A binder for the molybdopterin synthase sulfur carrier subunit from Acidobacteriota faces a mixed chemical problem. The site consists of strands, a neighboring helix and nearby loops, where greasy side chains lie among charged ones. A partner has to cover the first kind without stranding the second away from water.

The target sequence is: MKREICIRVMFFASTADVVGKRTIEVLVPEGSKSKELFDKLIAEFPELSDKKLLFAVNQEYANGNEVLRDGDEVAIFTPVSGG

The starting binder, a 126-residue nanobody, is: QVQLVESGGGLVQAGDSLRLSCAASGRTSSLVAMAWFRQAPGKEREFVAAITLSRGSAYYADSVRGRFTISKDNAKNTVNLRMNSLKSEDTAIYYCAAAEPSPFILLIIEDHYDYWGQGTQVTVSS

Computed backbone of the complex, before any changes:
């Protein structure tokens, strides 16, 4: 029996403006990779695809290979424009 | 198959409390989340609250956070919504929804829920 896990997704700066929410909660199967979540989020909020995005899992930059666990926090934001 | 039946709606005064219940029957053991949505006259249906069925974790729309409480009663296969400090803006048909496992469930998105009740009317007079 495969359990669902709950991930808290936080949107910062212009990504929050595009989505219209700062935080959402998502259920995915136990064992899901972070890239699977990122791809699904972009599919659900296609306006995000117009932006260069950075992702973090539990306050560390993510490359998409992270195995998600129940209660993990995923942040989505844009690069700092000053640079 | 899962059937959801809401109850507890009615007419109340602003500031009152009301408790909605959603009874689930059928093949309920596979469900992973249950939620309340509402539809006010002339508006689109909106998320109110959700609860995960394994851990009992509750999530709320900003407009109801602090006033509404979602809870589950596993012994009775029911999910409840305690609504305190009701406002005229809370007037709506309240729908119970439930989700089976899938690769991706956004708790705030109605299209991600598989089963729906017929709704119960809540009217808050000022």
């Amino acid at each position: 029996m495969k359990r669902e896990i709950c991930i808290r997704v936080m949107f910062f700066a212009s990504t929050a403006d595009v989505v219209g929410k700062r935080t959402i909660e998502v259920l995915v199967p136990e064992g899901s990779k972070s890239k699977e979540l990122f791809d699904k989020l972009i599919a659900e909020f296609p306006e995000l695809s117009d932006k260069k995005l950075l992702f973090a899992v539990n306050q560390e930059y993510a490359n998409g290979n992270e195995v998600l666990r129940d209660g993990d926090e995923v942040a989505i934001f844009t690069p700092v424009s000053g640079g | 198959q899962v059937q959801l039946v809401e109850s507890g709606g009615g007419l109340v005064q602003a500031g009152d409390s009301l408790r909605l219940s959603c009874a689930a029957s059928g093949r309920t053991s596979s469900l992973v989340a249950m939620a309340w949505f509402r539809q006010a006259p002339g508006k689109e249906r909106e998320f109110v609250a959700a609860i995960t069925l394994s851990r009992g974790s509750a999530y709320y729309a900003d407009s109801v956070r602090g006033r509404f409480t979602i809870s589950k009663d596993n012994a009775k296969n029911t999910v409840n919504l305690r609504m305190n400090s009701l406002k005229s803006e809370d007037t709506a048909i309240y729908y119970c929804a439930a989700a089976e496992p899938s690769p991706f469930i956004l708790l705030i998105i109605e299209d991600h829920y598989d089963y729906w009740g017929q709704g119960t009317q809540v009217t808050v007079s000022s």

All structures and outcomes here are computed rather than measured, so real binding may differ. Numbering runs sequentially along each chain, without an antibody scheme.

At the start, the binder's CDR3 loop lies along a target strand, with I105 and L107 making backbone hydrogen bonds to target L27 and E25. Binder F104 and L106 reach between strand and helix, and H112 hydrogen-bonds to target E44. Binder V32 in CDR1 touches target E4 and L27, while R55 and Y59 in CDR2 add further contacts. Each step alters the working design, meaning the best binder so far.

Does F104Y+L107R leave the binder's predicted affinity intact?

Result: No, it drops sharply. Binder F104 rests against target V26, L37, K40 and L41, and L107 against E25 and L27, but the variant cannot be placed reliably. A hydroxyl in a greasy patch or a charge beside target L27 could each be costly, and the pair cannot be separated.

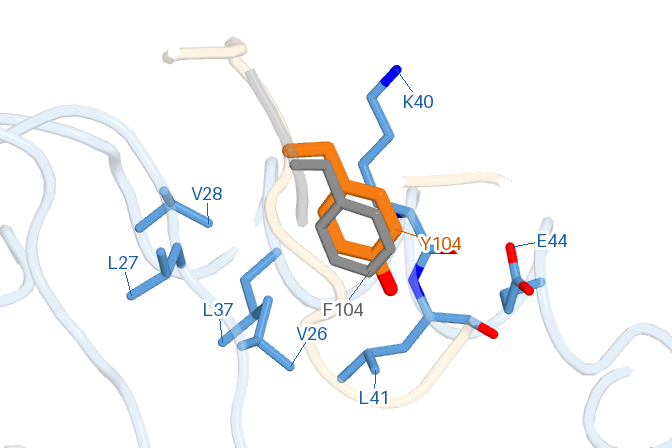
F104Y, laid onto the earlier pose near target V26, L37, K40 and L41, with the old side chain gray, the new one orange and target residues blue. Only one of the repeated predictions is pictured each time, with dashes for its possible hydrogen bonds; a bond that most other predictions lack is treated as absent in the text.

Does T52S disrupt the modelled association with the target?

Result: No, association is essentially unaffected. T52, in the binder's CDR2, only grazes target L27, and serine makes no lasting contact. The missing methyl group seems to contribute little, and the working design keeps threonine.

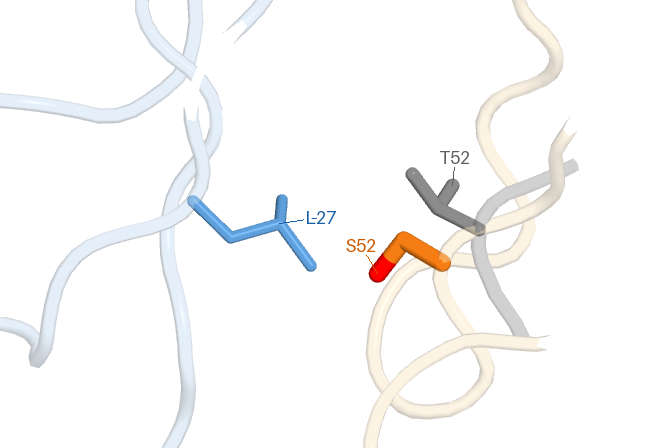
T52S beside target L27.

Is the target expected to be bound less tightly after S102W?

Result: Yes, much less tightly. Binder S102 merely brushes target E4 and P29, and with tryptophan the model finds no dependable arrangement. Such light contacts do not explain the loss, though a bulky ring might disturb the shape of CDR3.

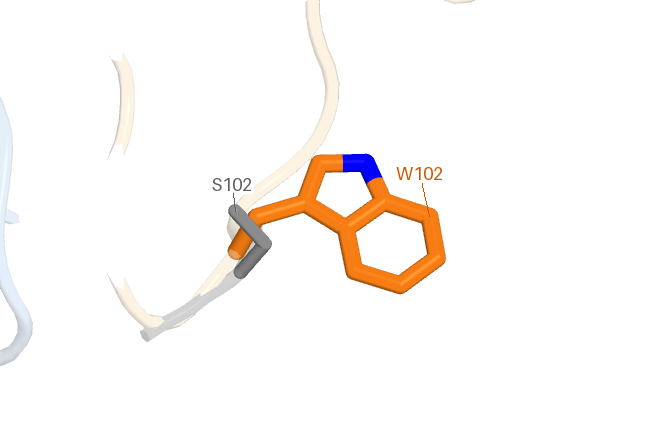
S102W, with no target residue close enough to be drawn.

Does the I105P+I109R variant retain less predicted affinity than the working design?

Result: Yes, far less. Binder I105 pairs with the backbone of target L27 and leans on its side chain, whereas I109 hardly reaches target E44. The variant's placement is uncertain. Proline lacks the amide hydrogen used in strand pairing, making it a plausible culprit, but the arginine may also matter.

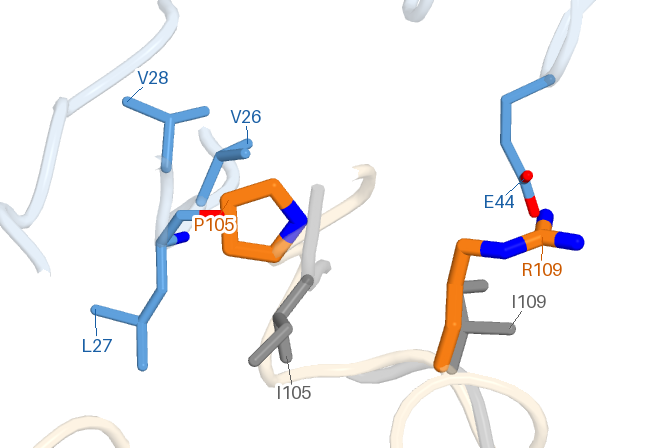
I105P+I109R, laid onto the earlier pose, with target V26, L27, V28 and E44.

How does Y59L rate for predicted binding: helps, hurts or neutral?

Result: It hurts. Binder Y59 lies across target C6 and E25, and the leucine variant has no trustworthy pose. A broad, flat ring probably covers these neighboring strands better than a shorter, branched chain.

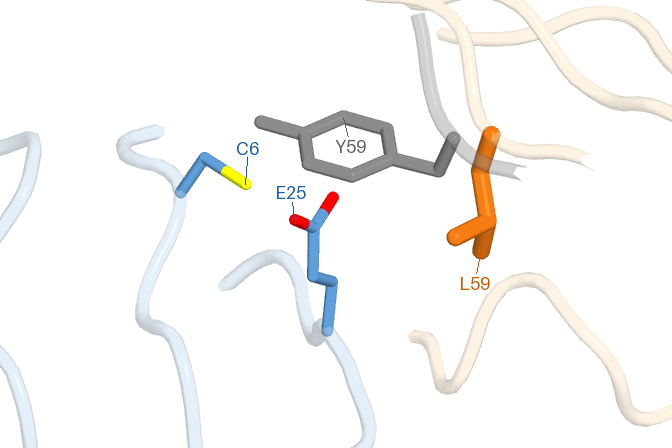
Y59L next to target C6 and E25.

Does F104A+E110R leave the computed affinity intact?

Result: It actually increases, by a large margin. Of the target residues touched by binder F104 (V26, L37, K40 and L41), alanine keeps only K40. Binder L107 also loses its contact with target L27, and position 110 has no stable contact as either glutamate or arginine.

The contacts do not explain this gain. A smaller residue might let the loop settle, or the charge reversal might suit a target rich in acidic residues. Neither substitution can take the credit alone, and both enter the working design.

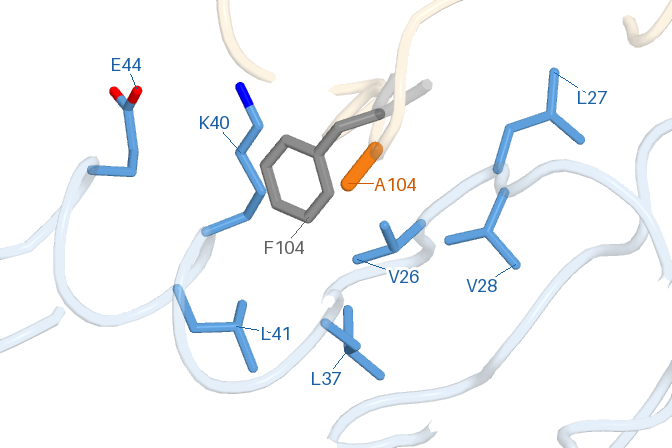
F104A facing target V26, L37, K40 and L41.

Is P103D predicted to disrupt association?

Result: No, association is promoted. Binder P103 skims target L27, V28 and P29, while aspartate skims only V28 and P29. Those contacts reveal little, but target K40 is nearby and may welcome a negative charge. Removing proline could also relax the backbone. D103 is carried forward.

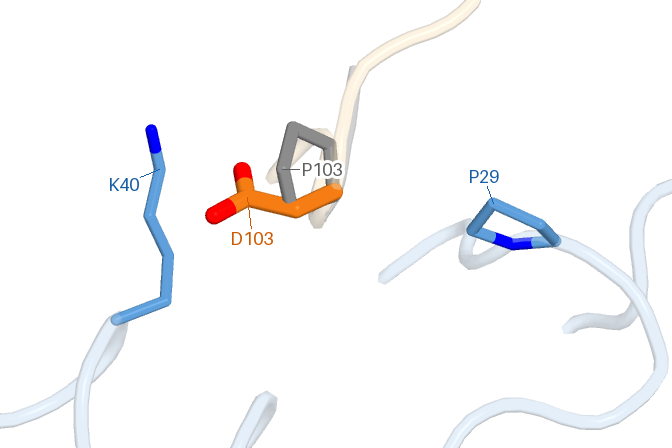
P103D near target P29 and K40.

Will the modelled binder hold the target less tightly after A104D?

Result: Yes, far less tightly. Binder A104 touches target K40, yet an aspartate here leaves the complex without a convincing pose. This position faces the greasy patch around target V26, where shedding water from a carboxylate probably costs more than the lysine can repay.

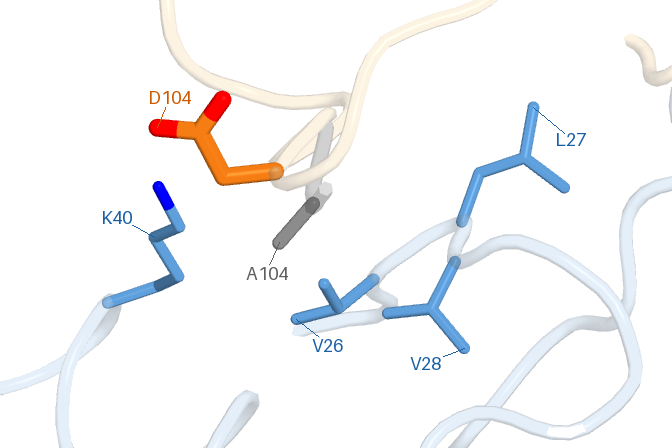
A104D among target V26, L27, V28 and K40.

Does the A33K+R55Y variant keep less computed affinity than the working design?

Result: Yes, much less. Binder A33 sits at the fringe of target L27, and R55 forms a salt bridge with target D70. The variant does not settle into a reliable position. Tyrosine cannot supply that ion pair, and lysine adds bulk and charge near a leucine, so either could be responsible.

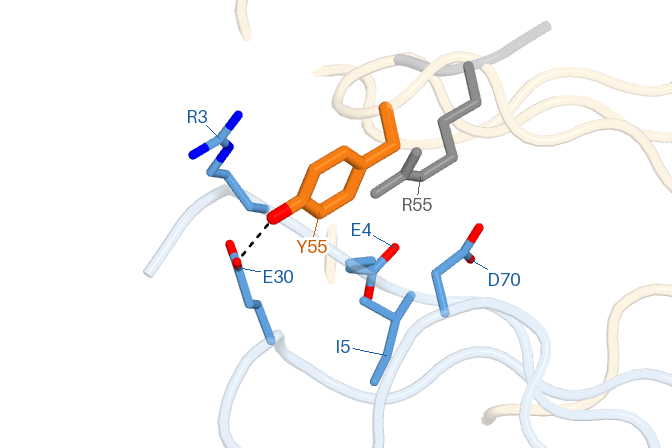
R55Y with target R3, E4, I5 and D70.

Is I105K expected to help, hurt or be neutral?

Result: It hurts badly. Lysine preserves the backbone hydrogen bond to target L27 but loses the side-chain contact that binder I105 makes there. Strand pairing alone appears insufficient. Isoleucine offers both a nonpolar surface and a branched shape that favors an extended backbone.

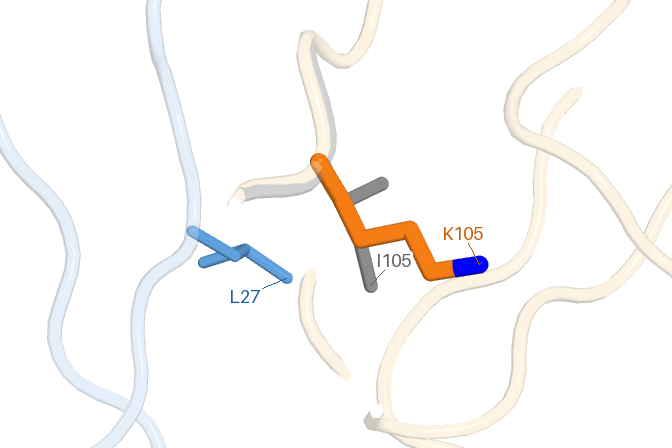
I105K against target L27.

Does predicted affinity stay intact with P101D?

Result: No, it falls steeply. Binder P101 makes only glancing contact with target E4, and aspartate puts a second negative charge beside that glutamate. Repulsion is the likely cause, perhaps along with the loss of proline's rigidity. The same exchange that helps at binder position 103 meets a different neighbor here.

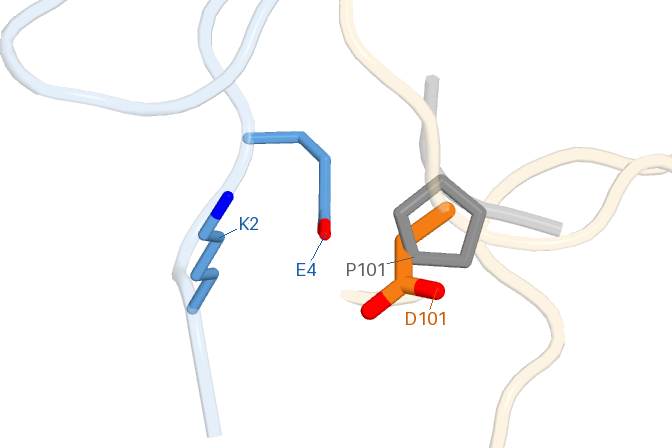
P101D near target K2 and E4.

Does S102T+I105G disrupt association in the model?

Result: Yes, severely. Binder S102 just reaches target P29, while I105 holds target L27 through backbone and side chain. No credible pose emerges for the variant. Glycine removes the nonpolar contact and loosens the strand, which fits the other losses at position 105, although threonine's share is unknown.

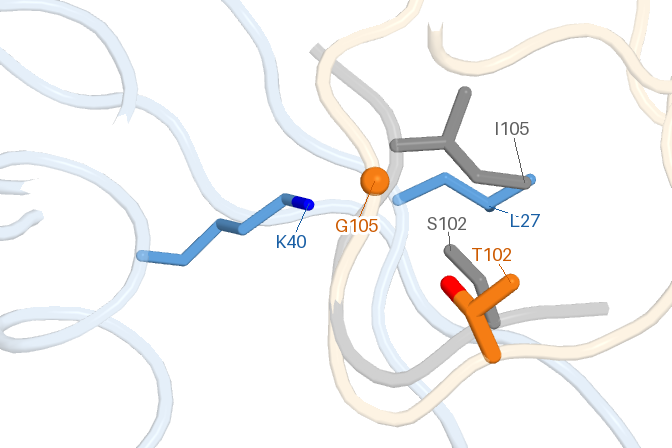
S102T+I105G with target L27 and K40.

Is the target predicted to be held less tightly after I109L?

Result: No, about equally tightly. In the working design, binder I109 now rests on target E44, and leucine does the same. Binder R55 gains a hydrogen bond to the backbone of target E4, without a clear benefit. The two isomers seem interchangeable here, and isoleucine stays.

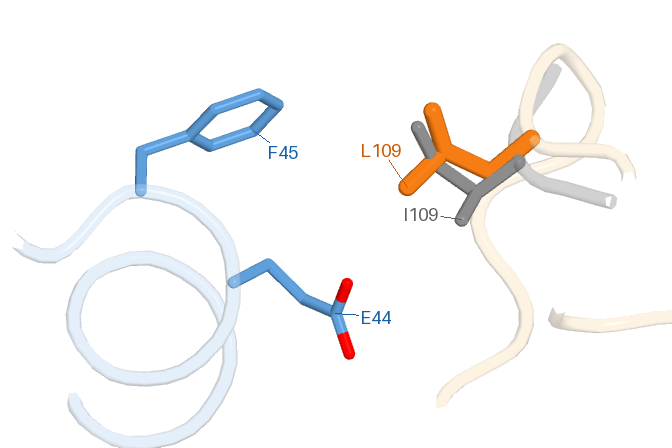
I109L alongside target E44 and F45.

Does the R55Y+L106Y variant retain less modelled affinity than the working design?

Result: Yes, far less. Binder Y55 still touches target D70 but forms no salt bridge. Binder L106 nestles among target I24, V26, L41, E44 and F45, and tyrosine gives up F45 while hydrogen-bonding to the backbone of K40. Binder S54 also gains a bond to the backbone of target E4.

These new bonds apparently cannot offset the lost ion pair, the altered fit, or both. Both R55Y variants fare poorly, but neither isolates that substitution.

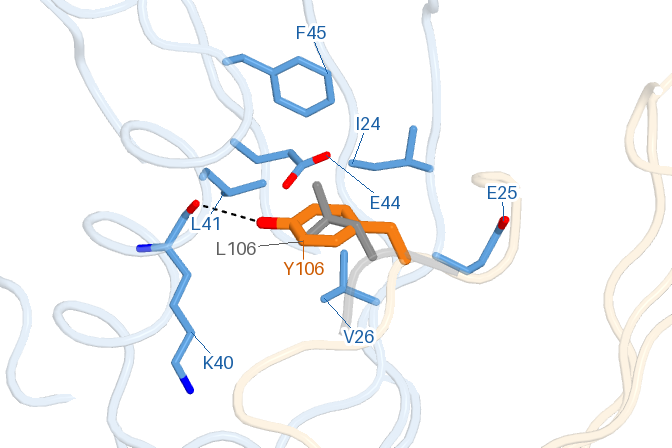
L106Y among target I24, V26, K40, L41, E44 and F45.

What is the predicted effect of T52F+S102N: helpful, harmful or neutral?

Result: Roughly neutral. Binder T52 now sits against target L27, and phenylalanine extends the contact to E4, I5 and C6. N102 lightly meets target E4 as well as P29, while binder V32 loses target L27. The wider footprint brings no evident net gain, and the pair is not kept.

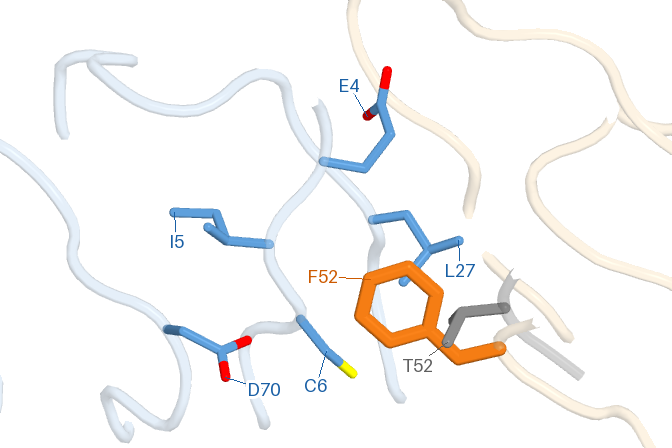
T52F with target E4, I5, C6 and L27.

Does I108S leave the expected affinity intact?

Result: It actually increases. Binder I108 leans on target K21 and I24, whereas serine only grazes I24. Binder L106 also loses target L41, and I109 loses target E44. Lost contacts do not account for an improvement, though a small polar residue may suit a partly exposed spot in the loop. S108 joins the working design.

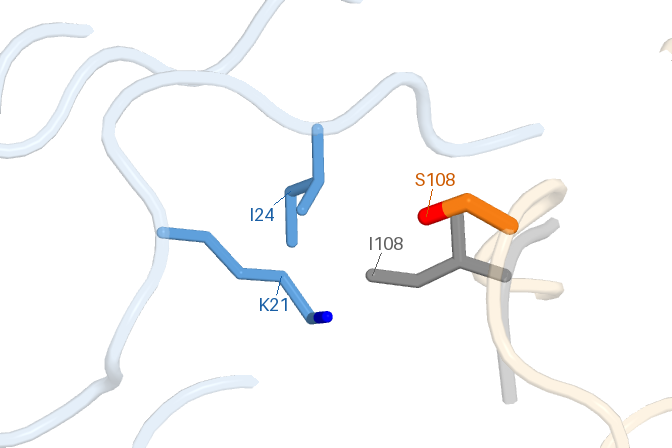
I108S near target K21 and I24.

Does T52S disrupt the computed association in this updated working design?

Result: No, it is again about unchanged. Threonine's contact with target L27 fades to a light touch with serine. Binder V32 and I105 lose their side-chain contacts with that leucine, L107 gains one, and binder R55 is no longer close to the like charge of target R3. These shifts may offset one another, and T52 remains.

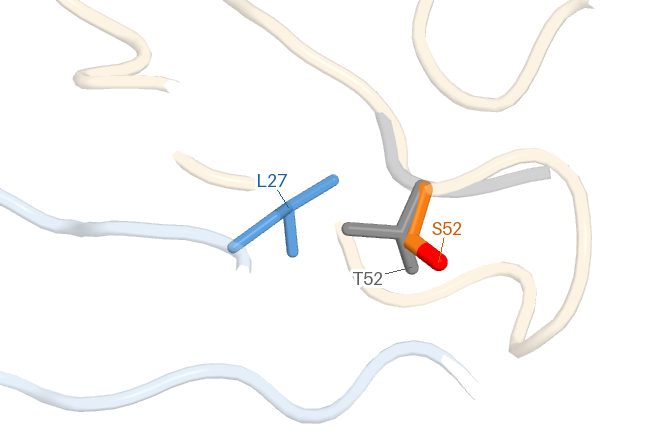
T52S and target L27.

Will S29F make the predicted binding less tight?

Result: No, it is about equally tight. Position 29, in the binder's CDR1, has no persistent target contact as serine or phenylalanine. The ring seems to have nothing to cover, so serine is retained.

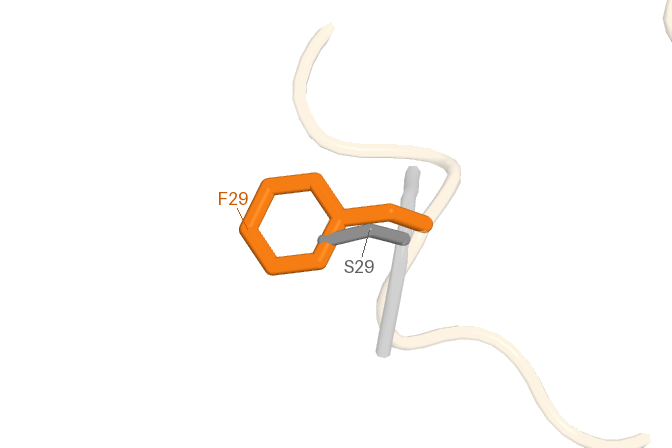
S29F, with no target residue near enough to be shown.

Does the L107V variant hold less predicted affinity than the working design?

Result: Yes, it holds less. Valine keeps both the backbone hydrogen bond and the side-chain contact with target E25, and it adds a contact with target L27. However, binder V32 and I105 stop resting against L27. Branching next to the backbone may shift how the loop sits, though similar contact changes are harmless with T52S, so the cause is uncertain. Leucine stays.

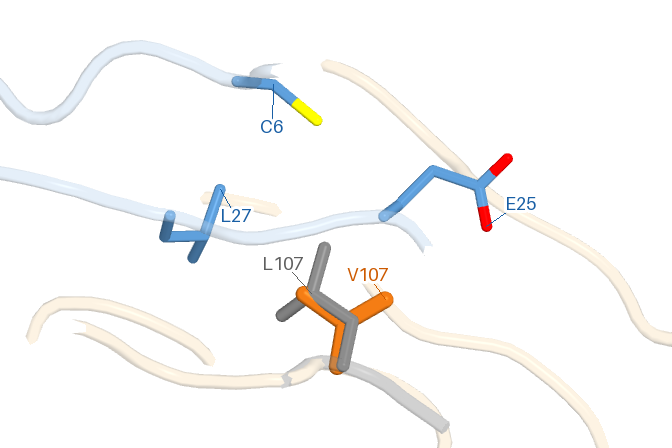
L107V with target C6, E25 and L27.

The best design overall carries P103D+F104A+I108S+E110R. It is predicted to bind far better than the start, with a confidently modelled interface in which binder D103 now forms a salt bridge with target K40.

Its sequence is: QVQLVESGGGLVQAGDSLRLSCAASGRTSSLVAMAWFRQAPGKEREFVAAITLSRGSAYYADSVRGRFTISKDNAKNTVNLRMNSLKSEDTAIYYCAAAEPSDAILLSIRDHYDYWGQGTQVTVSS

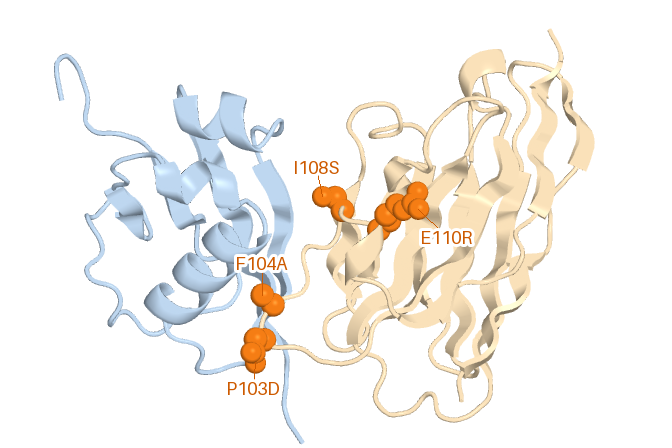
The final complex, with the target pale blue, the binder pale orange and the side chains that differ from the start as orange spheres.

The predictions favor a binder that pairs its CDR3 backbone with target E25 and L27, using isoleucine at position 105 and leucine at 107. Between them, the best design keeps L106 against target I24, V26, E44 and F45. Outside that loop, an aromatic ring at binder position 59 is favored over target C6 and E25. Binder V32 and T52 help cover target L27, R55 pairs with target D70, and H112 hydrogen-bonds to target E44, although not all of these roles are tested in isolation.

Around that core, the model prefers aspartate at binder position 103 and a small polar residue at 108, with alanine at 104 and arginine at 110 supported only as a pair. Binder positions 29, 52 and 109 tolerate some change. The predictions argue against aspartate at 101 or 104, tryptophan at 102, and giving up the nonpolar side chain at 105. On this target, they reward strand pairing and well-placed charge more consistently than added contact.